The target of this design run was the arginine repressor from Kingella kingae, in a sequence that may represent just one domain of the protein.

Target sequence: MAWLREILNKQPNIEVTEQGIVNRSMYQYNQLIEWQDINAFELRHYGQYMIIVHTKQPEKYLVQLKAMPHFIAYLNKMTCGQTIFLVLAGYDERTATIFMDYLQEQLTQFQAA

The site centered on a largely hydrophobic helical stretch of the target that included H70, F71, Y74, L75 and M78. Loops bearing A67, M68, T79 and Q82 flanked it, and the surface continued toward Y46 and the strand residues M50 and F85. The binder was a helical minibinder of 93 residues.

Starting binder: NNYLDEMAEIIAKIVKKIKNPKILGLAALVFAKPYGYSPKEAMEIVKKVMKRLGLYDEKAVEKVREIGEIEKEEEMGKEVYKYFMQAMEEESQ

A model of the two together, with the target as the first chain:
């Protein structure tokens, strides 16, 4: 728990809130991904670790984006069906896995409430 | 150029669901760019991807070539997005 907060503090571009996840890691300018829209998380490595957020509404989160983030999210939708990528700059595999497990725990707590 | 064919095959599998030739050309350029290909090599890959997917379009190829020759990444990104938005607008009409 304390170690997870330290990890979150070192990645200020990703914020966990009561309403969902605020993603600033892709130059997405404060995009809120609401917990109710999230199905699952998937860890991938594309030159750096990223968490794919599997959403029920990929189009909702695509149309909010501008400039190159919009184009990149469109490509992600067309290639893997999901538009939301949390970029874990500087993370190794262990740290990225711990962070993904933390996000899954937060999602589970939301769903139980 | 066997290595260009191999890269085009990989990229074509990644972008196979893109059906708009303009967007396909942009996608192929963006996926090829991190590998350090010369502008000429990158455009050969773009053309090969478009041909493999049956969506070769000469006007799209020429526009993507112009965009891919832009040296400053920020300016290239603006032109990619501008062309992408044009293509999206055309589809919605």
């Amino acid at each position: 728990m304390a170690w997870l907060r330290e990890i979150l503090n070192k990645q200020p571009n990703i914020e966990v809130t009561e309403q969902g996840i605020v993603n600033r890691s892709m130059y997405q300018y404060n995009q809120l991904i609401e917990w109710q829209d999230i199905n699952a998380f998937e860890l991938r490595h594309y030159g750096q670790y990223m968490i794919i957020v599997h959403t029920k509404q990929p189009e909702k989160y695509l149309v909010q984006l501008k400039a190159m983030p919009h184009f990149i999210a469109y490509l992600n939708k067309m290639t893997c069906g999901q538009t939301i990528f949390l970029v874990l700059a500087g993370y190794d595999e262990r740290t990225a896995t711990i962070f993904m497990d933390y996000l899954q725990e937060q999602l589970t707590q939301f769903q139980a409430a | 150029n066997n290595y260009l064919d191999e890269m085009a095959e990989i990229i074509a599998k990644i972008v196979k669901k893109i059906k708009n030739p303009k967007i396909l050309g942009l996608a192929a350029l963006v996926f090829a760019k991190p590998y350090g290909y010369s502008p000429k090599e990158a455009m050969e890959i773009v053309k090969k991807v478009m041909k493999r997917l049956g969506l070769y379009d000469e006007k799209a190829v020429e526009k993507v070539r112009e965009i891919g020759e832009i040296e400053k990444e920020e300016e290239m990104g603006k032109e990619v997005y501008k062309y992408f938005m044009q293509a999206m607008e055309e589809e919605s009409q």

Each variant was made by mutating the current lead, meaning the best binder so far, and was compared with it. All structures and all gains or losses in binding described here came from computation, and none was checked by experiment.

## Variant 1: L26E

L26, in the binder's second helix, rested against the target's F71. Changing it to glutamate was predicted to impair binding severely, and the variant could not be placed reliably on the target. A charged carboxylate is costly to bury and was probably a poor substitute for leucine beside an aromatic ring. The starting design remained the lead.

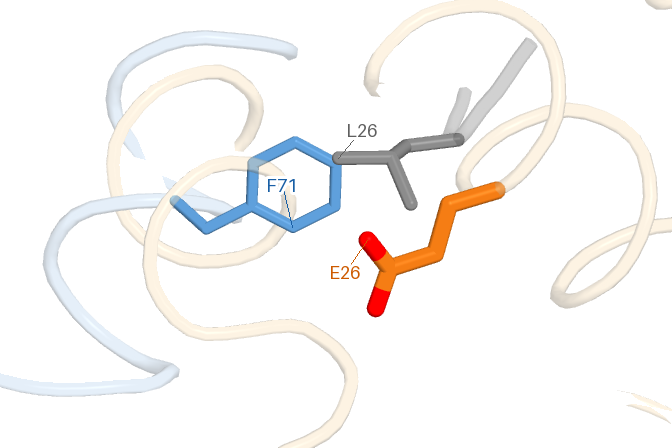
L26E beside the target's F71, overlaid on the earlier pose, with the old side chain in gray, the new one in orange and target residues in blue. The close-ups each come from a single predicted structure, whose polar contacts are dashed; the text goes by what most predictions agree on, which may be fewer bonds.

## Variant 2: A27L/Y81H

The binder's A27, in helix 2, touched the target's L75. Its Y81, in helix 5, lay against the target's A67 and H70, hydrogen bonding to H70 and to the backbone of A67.

The calculation strongly disfavored the pair, which was dropped without yielding a trustworthy pose. Leucine may have crowded a space suited to alanine, or the shorter histidine may have missed the tyrosine's partners.

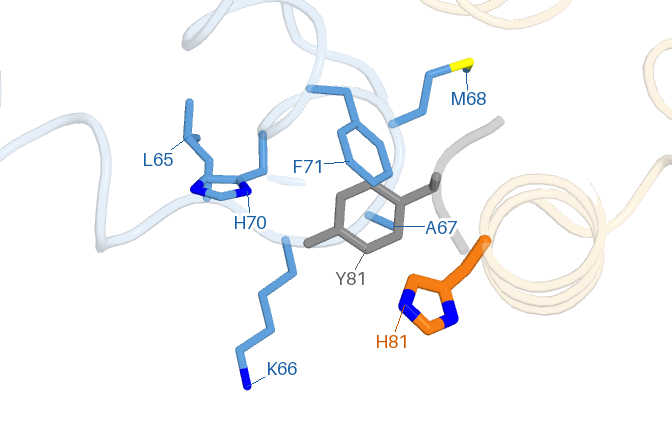
Y81H with the target's loop from L65 to M68 and the neighboring H70 and F71.

## Variant 3: V30I/Y81F

This variant enlarged V30, a helix 2 residue touching the target's F71, and removed the hydroxyl from the binder's Y81, which hydrogen bonded to the target's A67 and H70.

It was a far poorer predicted binder, with no dependable binding geometry, and the lead was unchanged. Phenylalanine has no side-chain group for making those hydrogen bonds, a plausible cause, although the extra bulk at position 30 could also have mattered.

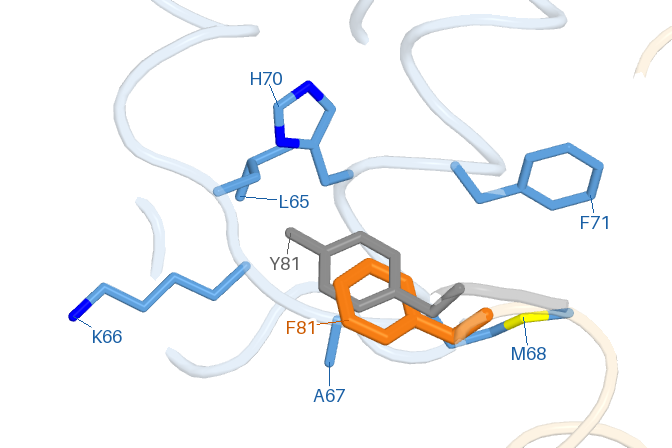
Y81F among target residues including A67, M68, H70 and F71.

## Variant 4: P34N/Y81E

P34, in the binder's helix 2, had no consistent contact with the target. It became asparagine, while Y81, still engaged with the target's A67 and H70, became glutamate. Together the mutations were predicted to improve binding, and this variant became the current lead.

N34 formed a hydrogen bond to the target's Q82. E81 nestled against the target's M68, P69 and H70, hydrogen bonding to the H70 side chain and the backbone of H70 and F71. Backbone NH groups at the start of a helix often lack partners, so a carboxylate probably suited this spot by capping the target's helix.

The pose also shifted. In the binder's helix 1, Y3 reached the target's Y46 and G47, and E6 reached Y46, while the binder's I18 left the target's M78. With so much changing, neither mutation could be credited alone.

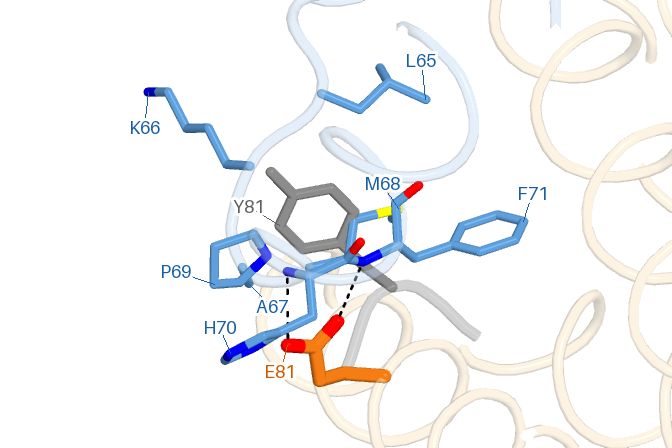
Y81E beside the target's A67, M68, P69, H70 and F71.

## Variant 5: A27L/E73D

The binder's A27 now only grazed the target's F71 and L75. E73, in helix 5, leaned on the target's Y27 and hydrogen bonded to it.

Mutating both brought a large predicted loss and no convincing complex, so the lead stood. Aspartate may have been too short to reach the target's Y27. A27L had also now appeared in two heavily disfavored variants, hinting at limited room there, though it was never tested alone.

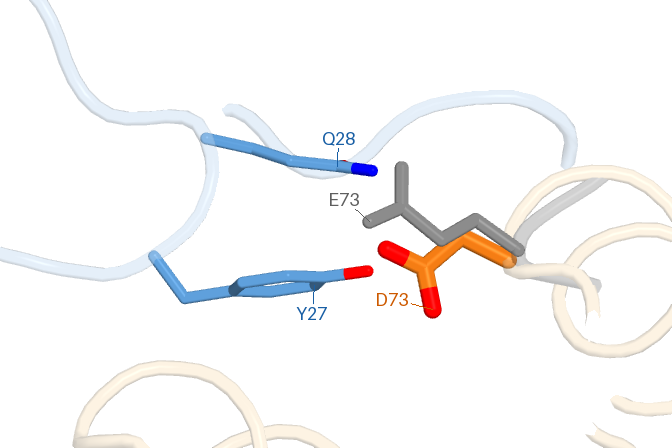
E73D near the target's Y27 and Q28, superimposed on the earlier pose.

## Variant 6: E6R/K17Y

E6, in the binder's helix 1, lay against the target's Y46, and K17, in the following loop, touched the target's M78. These substitutions were predicted to diminish binding sharply and were not kept.

No reliable pose emerged. Arginine can pair well with an aromatic ring, and tyrosine with methionine, so the old contacts offered no clear explanation.

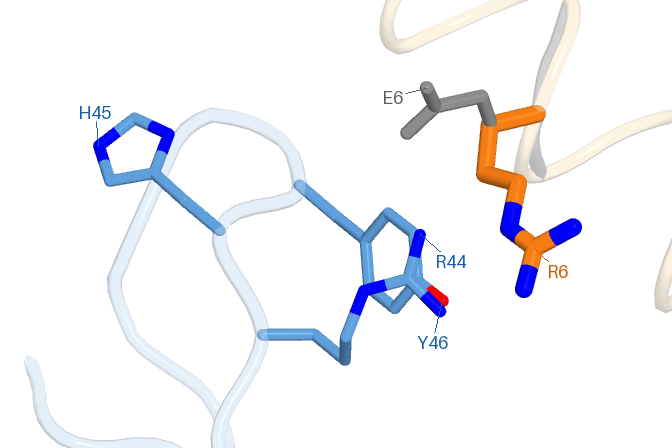
E6R shown on the earlier pose with the target's R44, H45 and Y46.

## Variant 7: V30L/Y37E

The binder's V30 sat against the target's M68 and F71, while its loop residue Y37 hydrogen bonded to the backbone of the target's Y46.

The variant was heavily disfavored by the calculation, its position on the target was uncertain, and it was set aside. Leucine may have fitted less well than the compact valine. Alternatively, glutamate may have failed to replace the tyrosine's reach and its ability to donate a hydrogen bond.

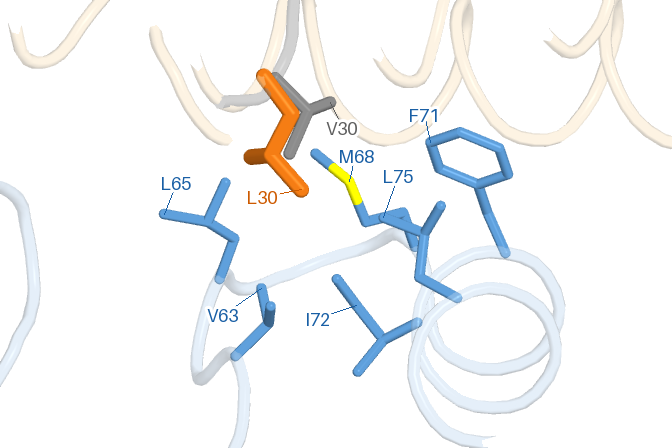
V30L overlaid on the earlier pose, among target residues including M68, F71, I72 and L75.

## Variant 8: N34L/F84Y

N34 supplied the binder's hydrogen bond to the target's Q82. F84, in the binder's helix 5, contacted the target's H70, F71 and Y74.

Predicted binding was much poorer with this pair, and the lead was retained. Without a credible pose, the cause was open: leucine could not have preserved the asparagine's hydrogen bond, but the added hydroxyl at position 84 had not been tested separately.

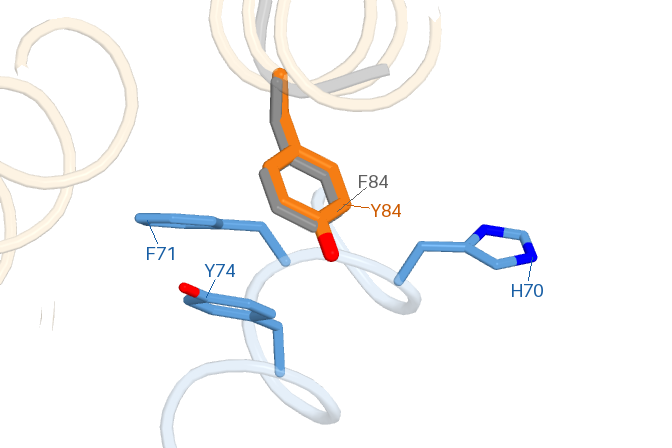
F84Y placed on the earlier pose beside the target's H70, F71 and Y74.

## Variant 9: V15E/N34M

V15, in the binder's helix 1, made only glancing contact with the target's T79. It was mutated along with N34, the partner of the target's Q82. The result was a steep predicted loss, with no well-defined complex and no change of lead.

Both hydrophobic replacements of N34 had now fared badly, consistent with a useful polar contact there. The new charge at position 15 might also have disturbed the binder's own packing.

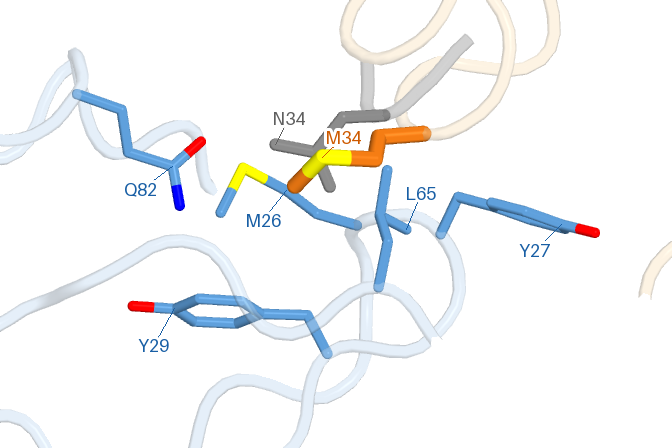
N34M laid over the earlier pose, with target residues including M26, Y27 and Q82.

## Variant 10: Y3H/E81N

The binder's Y3 covered the target's Y46 and G47, and its E81 hydrogen bonded to the target's H70 and F71 at the start of their helix.

This combination was predicted to impair binding greatly and was discarded, having found no convincing placement. Asparagine is shorter than glutamate and uncharged, so it may have capped the helix less well. Histidine also offered less surface than tyrosine for covering the target's loop.

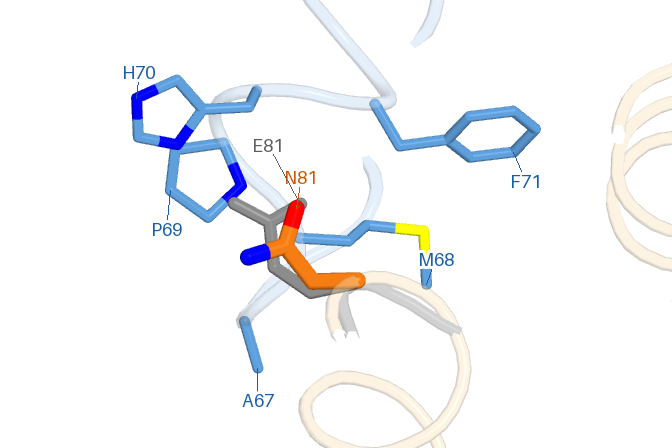
E81N on the earlier pose, next to the target's residues A67 through F71.

## Variant 11: K16S/S92A

Neither K16, in the loop after the binder's helix 1, nor S92, near the end of helix 5, touched the target consistently. The calculation favored this variant, making it the current lead.

The new residues made no lasting target contacts either, and the binder lost the contacts of V30 with the target's M68 and of M88 with the target's Y74. The interface therefore did not explain the gain. An effect within the binder was possible, since alanine favors helices more than serine does.

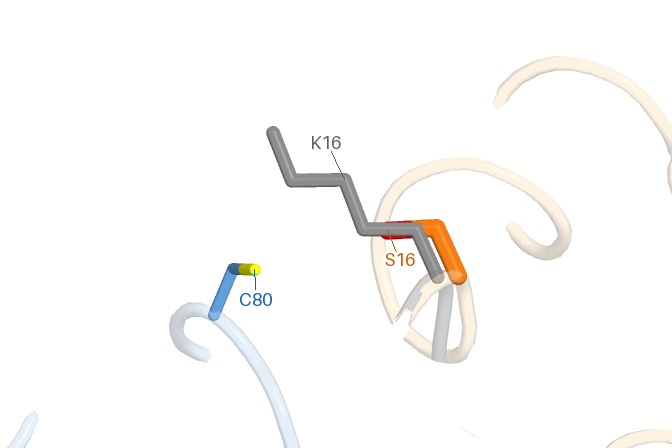
K16S shown with the target's C80.

## Variant 12: I10E/F31Y

I10, in the binder's helix 1, rested on the target's Y46. F31, in helix 2, fitted among the target's V63, L75, T79 and Q82. Mutating both produced a far poorer predicted binder, which was not carried forward.

The pose moved. E10 had no stable target contact, Y31 merely brushed the target's L75, N76 and T79, and the binder's Y3 and E6 lost their hold on the target's Y46 loop. New contacts from the binder's A27 to the target's L75, and from E81 to the target's K66 and A67, evidently did not compensate. Adding polar groups at two hydrophobic contacts probably weakened the fit.

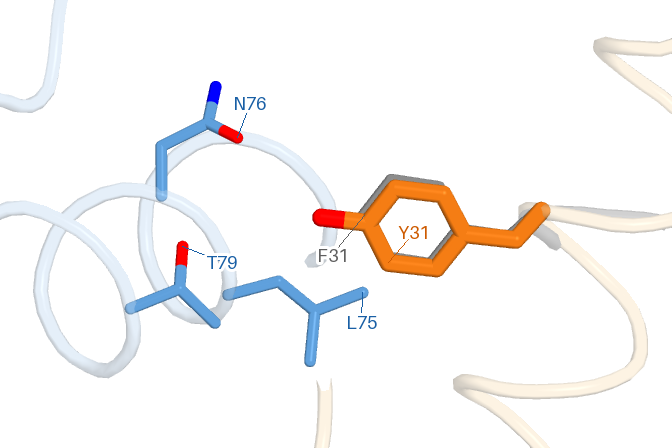
F31Y with the target's L75, N76 and T79, the old binder superimposed on the new pose.

## Variant 13: I18L

The binder's loop residue I18 touched the target's Y74. Swapping it for its isomer leucine was predicted to boost binding, and the variant took over as the current lead.

L18 still touched Y74, and the differences lay elsewhere. The binder's A27, V30 and M88 gained contact with the target's L75, M68 and Y74, respectively. Meanwhile, the binder's F31 drew away from the target's L75 and T79, and E81 from the target's P69. Moving the side chain's branch point may have let the surrounding helices settle more comfortably.

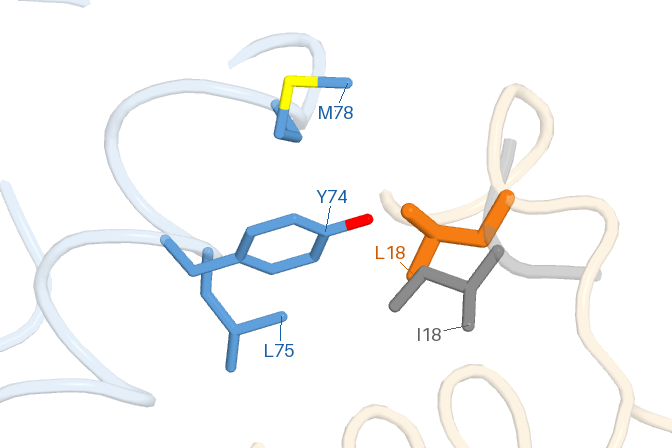
I18L beside the target's Y74, L75 and M78.

## Variant 14: L18F/F84Y

The binder's L18 contacted the target's Y74, and its F84 contacted the target's F71 and Y74. The double mutation gave a predicted gain and became the current lead.

F18 spread across the target's Y74, L75, M78 and T79, and Y84 touched the target's H70 as well as F71 and Y74. The binder's F31 regained the target's L75, while I23 and A27 lost contact with the target's Y74 and L75, respectively.

The broad ring at position 18 probably covered this hydrophobic face more fully, although the two mutations could not be separated. Since F84Y was accommodated here, N34L became the likelier cause of the loss in variant 8.

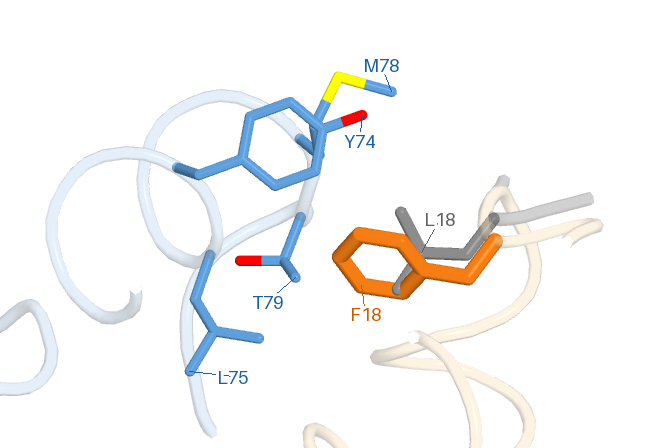
L18F with the target's Y74, L75, M78 and T79.

## Variant 15: A27R/Y35F

The binder's A27 lightly touched the target's F71 and L75. Y35, also in helix 2, lay against the target's M26 and F85 and hydrogen bonded to the backbone of the target's T83.

The calculation strongly disfavored this variant, leaving its pose unresolved and the lead in place. Arginine would have brought bulk and charge to a hydrophobic spot, while phenylalanine lacked the hydroxyl for the hydrogen bond. Either could have been responsible.

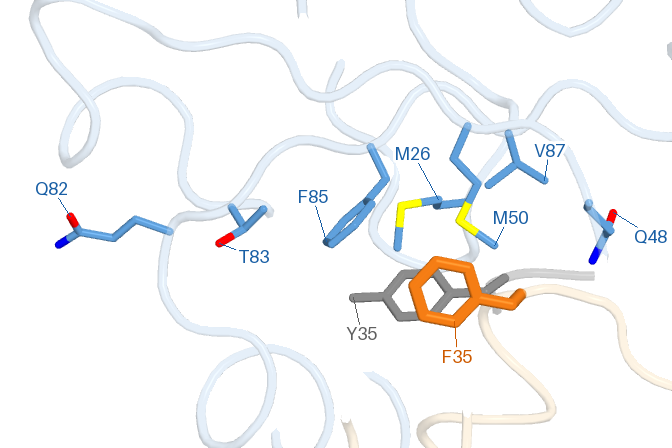
Y35F among target residues including M26, M50, T83 and F85.

## Variant 16: Y3L/K17S

The binder's Y3 lay over the target's Y46 and G47, while its K17 only skimmed the target's M78. These mutations were predicted to diminish binding substantially and were not adopted.

No dependable pose was found. Because K17 made so little contact, losing the flat ring at position 3 seemed the likelier cause, in line with the earlier variant carrying Y3H, though neither isolated that position.

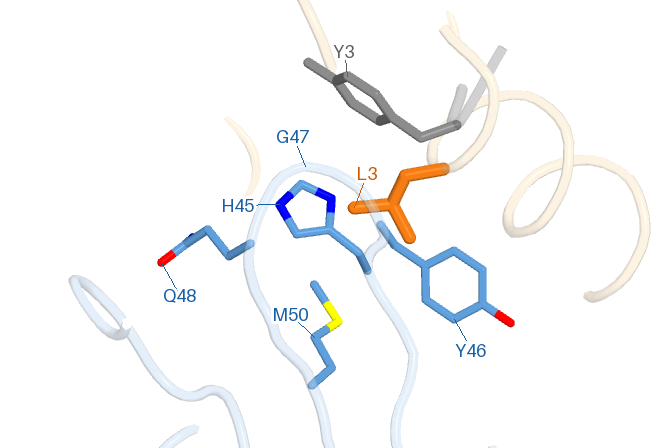
Y3L overlaid on the earlier pose near the target's H45, Y46 and G47.

## The resulting design

The best design overall was variant 14, which carried K16S/I18F/P34N/Y81E/F84Y/S92A relative to the start. It was a far better predicted binder than the starting design, and its interface was modelled with confidence.

Final binder: NNYLDEMAEIIAKIVSKFKNPKILGLAALVFAKNYGYSPKEAMEIVKKVMKRLGLYDEKAVEKVREIGEIEKEEEMGKEVEKYYMQAMEEEAQ

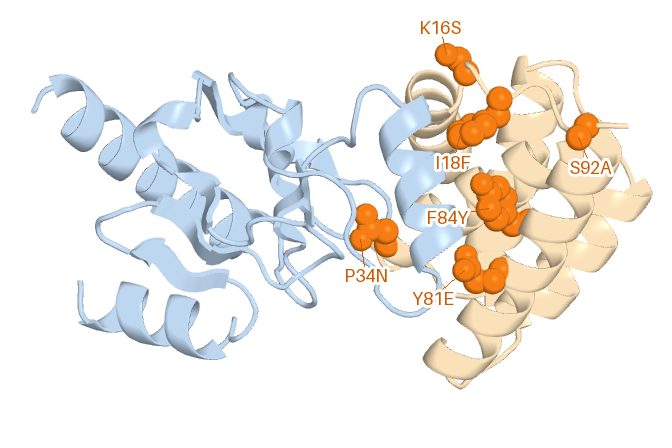
The final complex, with the target in pale blue, the binder in pale orange and the side chains that differ from the start as orange spheres.

## What this target wants

The predictions favored hydrophobic coverage of the target's helix. The binder's L26, V30 and V80 gathered around the target's F71, its Y84 and M88 met Y74, and its F18 and F31 covered L75 and T79. At binder position 18, leucine was favored over isoleucine, and phenylalanine was favored in turn when paired with Y84.

Around that core, the favored designs placed polar groups precisely. Glutamate at binder position 81 capped the helix at the target's H70 and F71, and asparagine at 34 met the target's Q82. Tyrosines at binder positions 35 and 37 reached the backbone of the target's T83 and Y46. The binder's helix 1 extended the interface, with Y3, E6, M7 and I10 against the target's Y46.

The clearest thing to avoid was glutamate at binder position 26, beside the target's F71. The predictions also disfavored variants that enlarged the binder's A27 or V30, added polarity at I10 and F31, replaced Y3, or removed or shortened its hydrogen-bonding side chains at N34, Y35, Y37 and E81. Those warnings were less certain for any single position, because each came from paired mutations.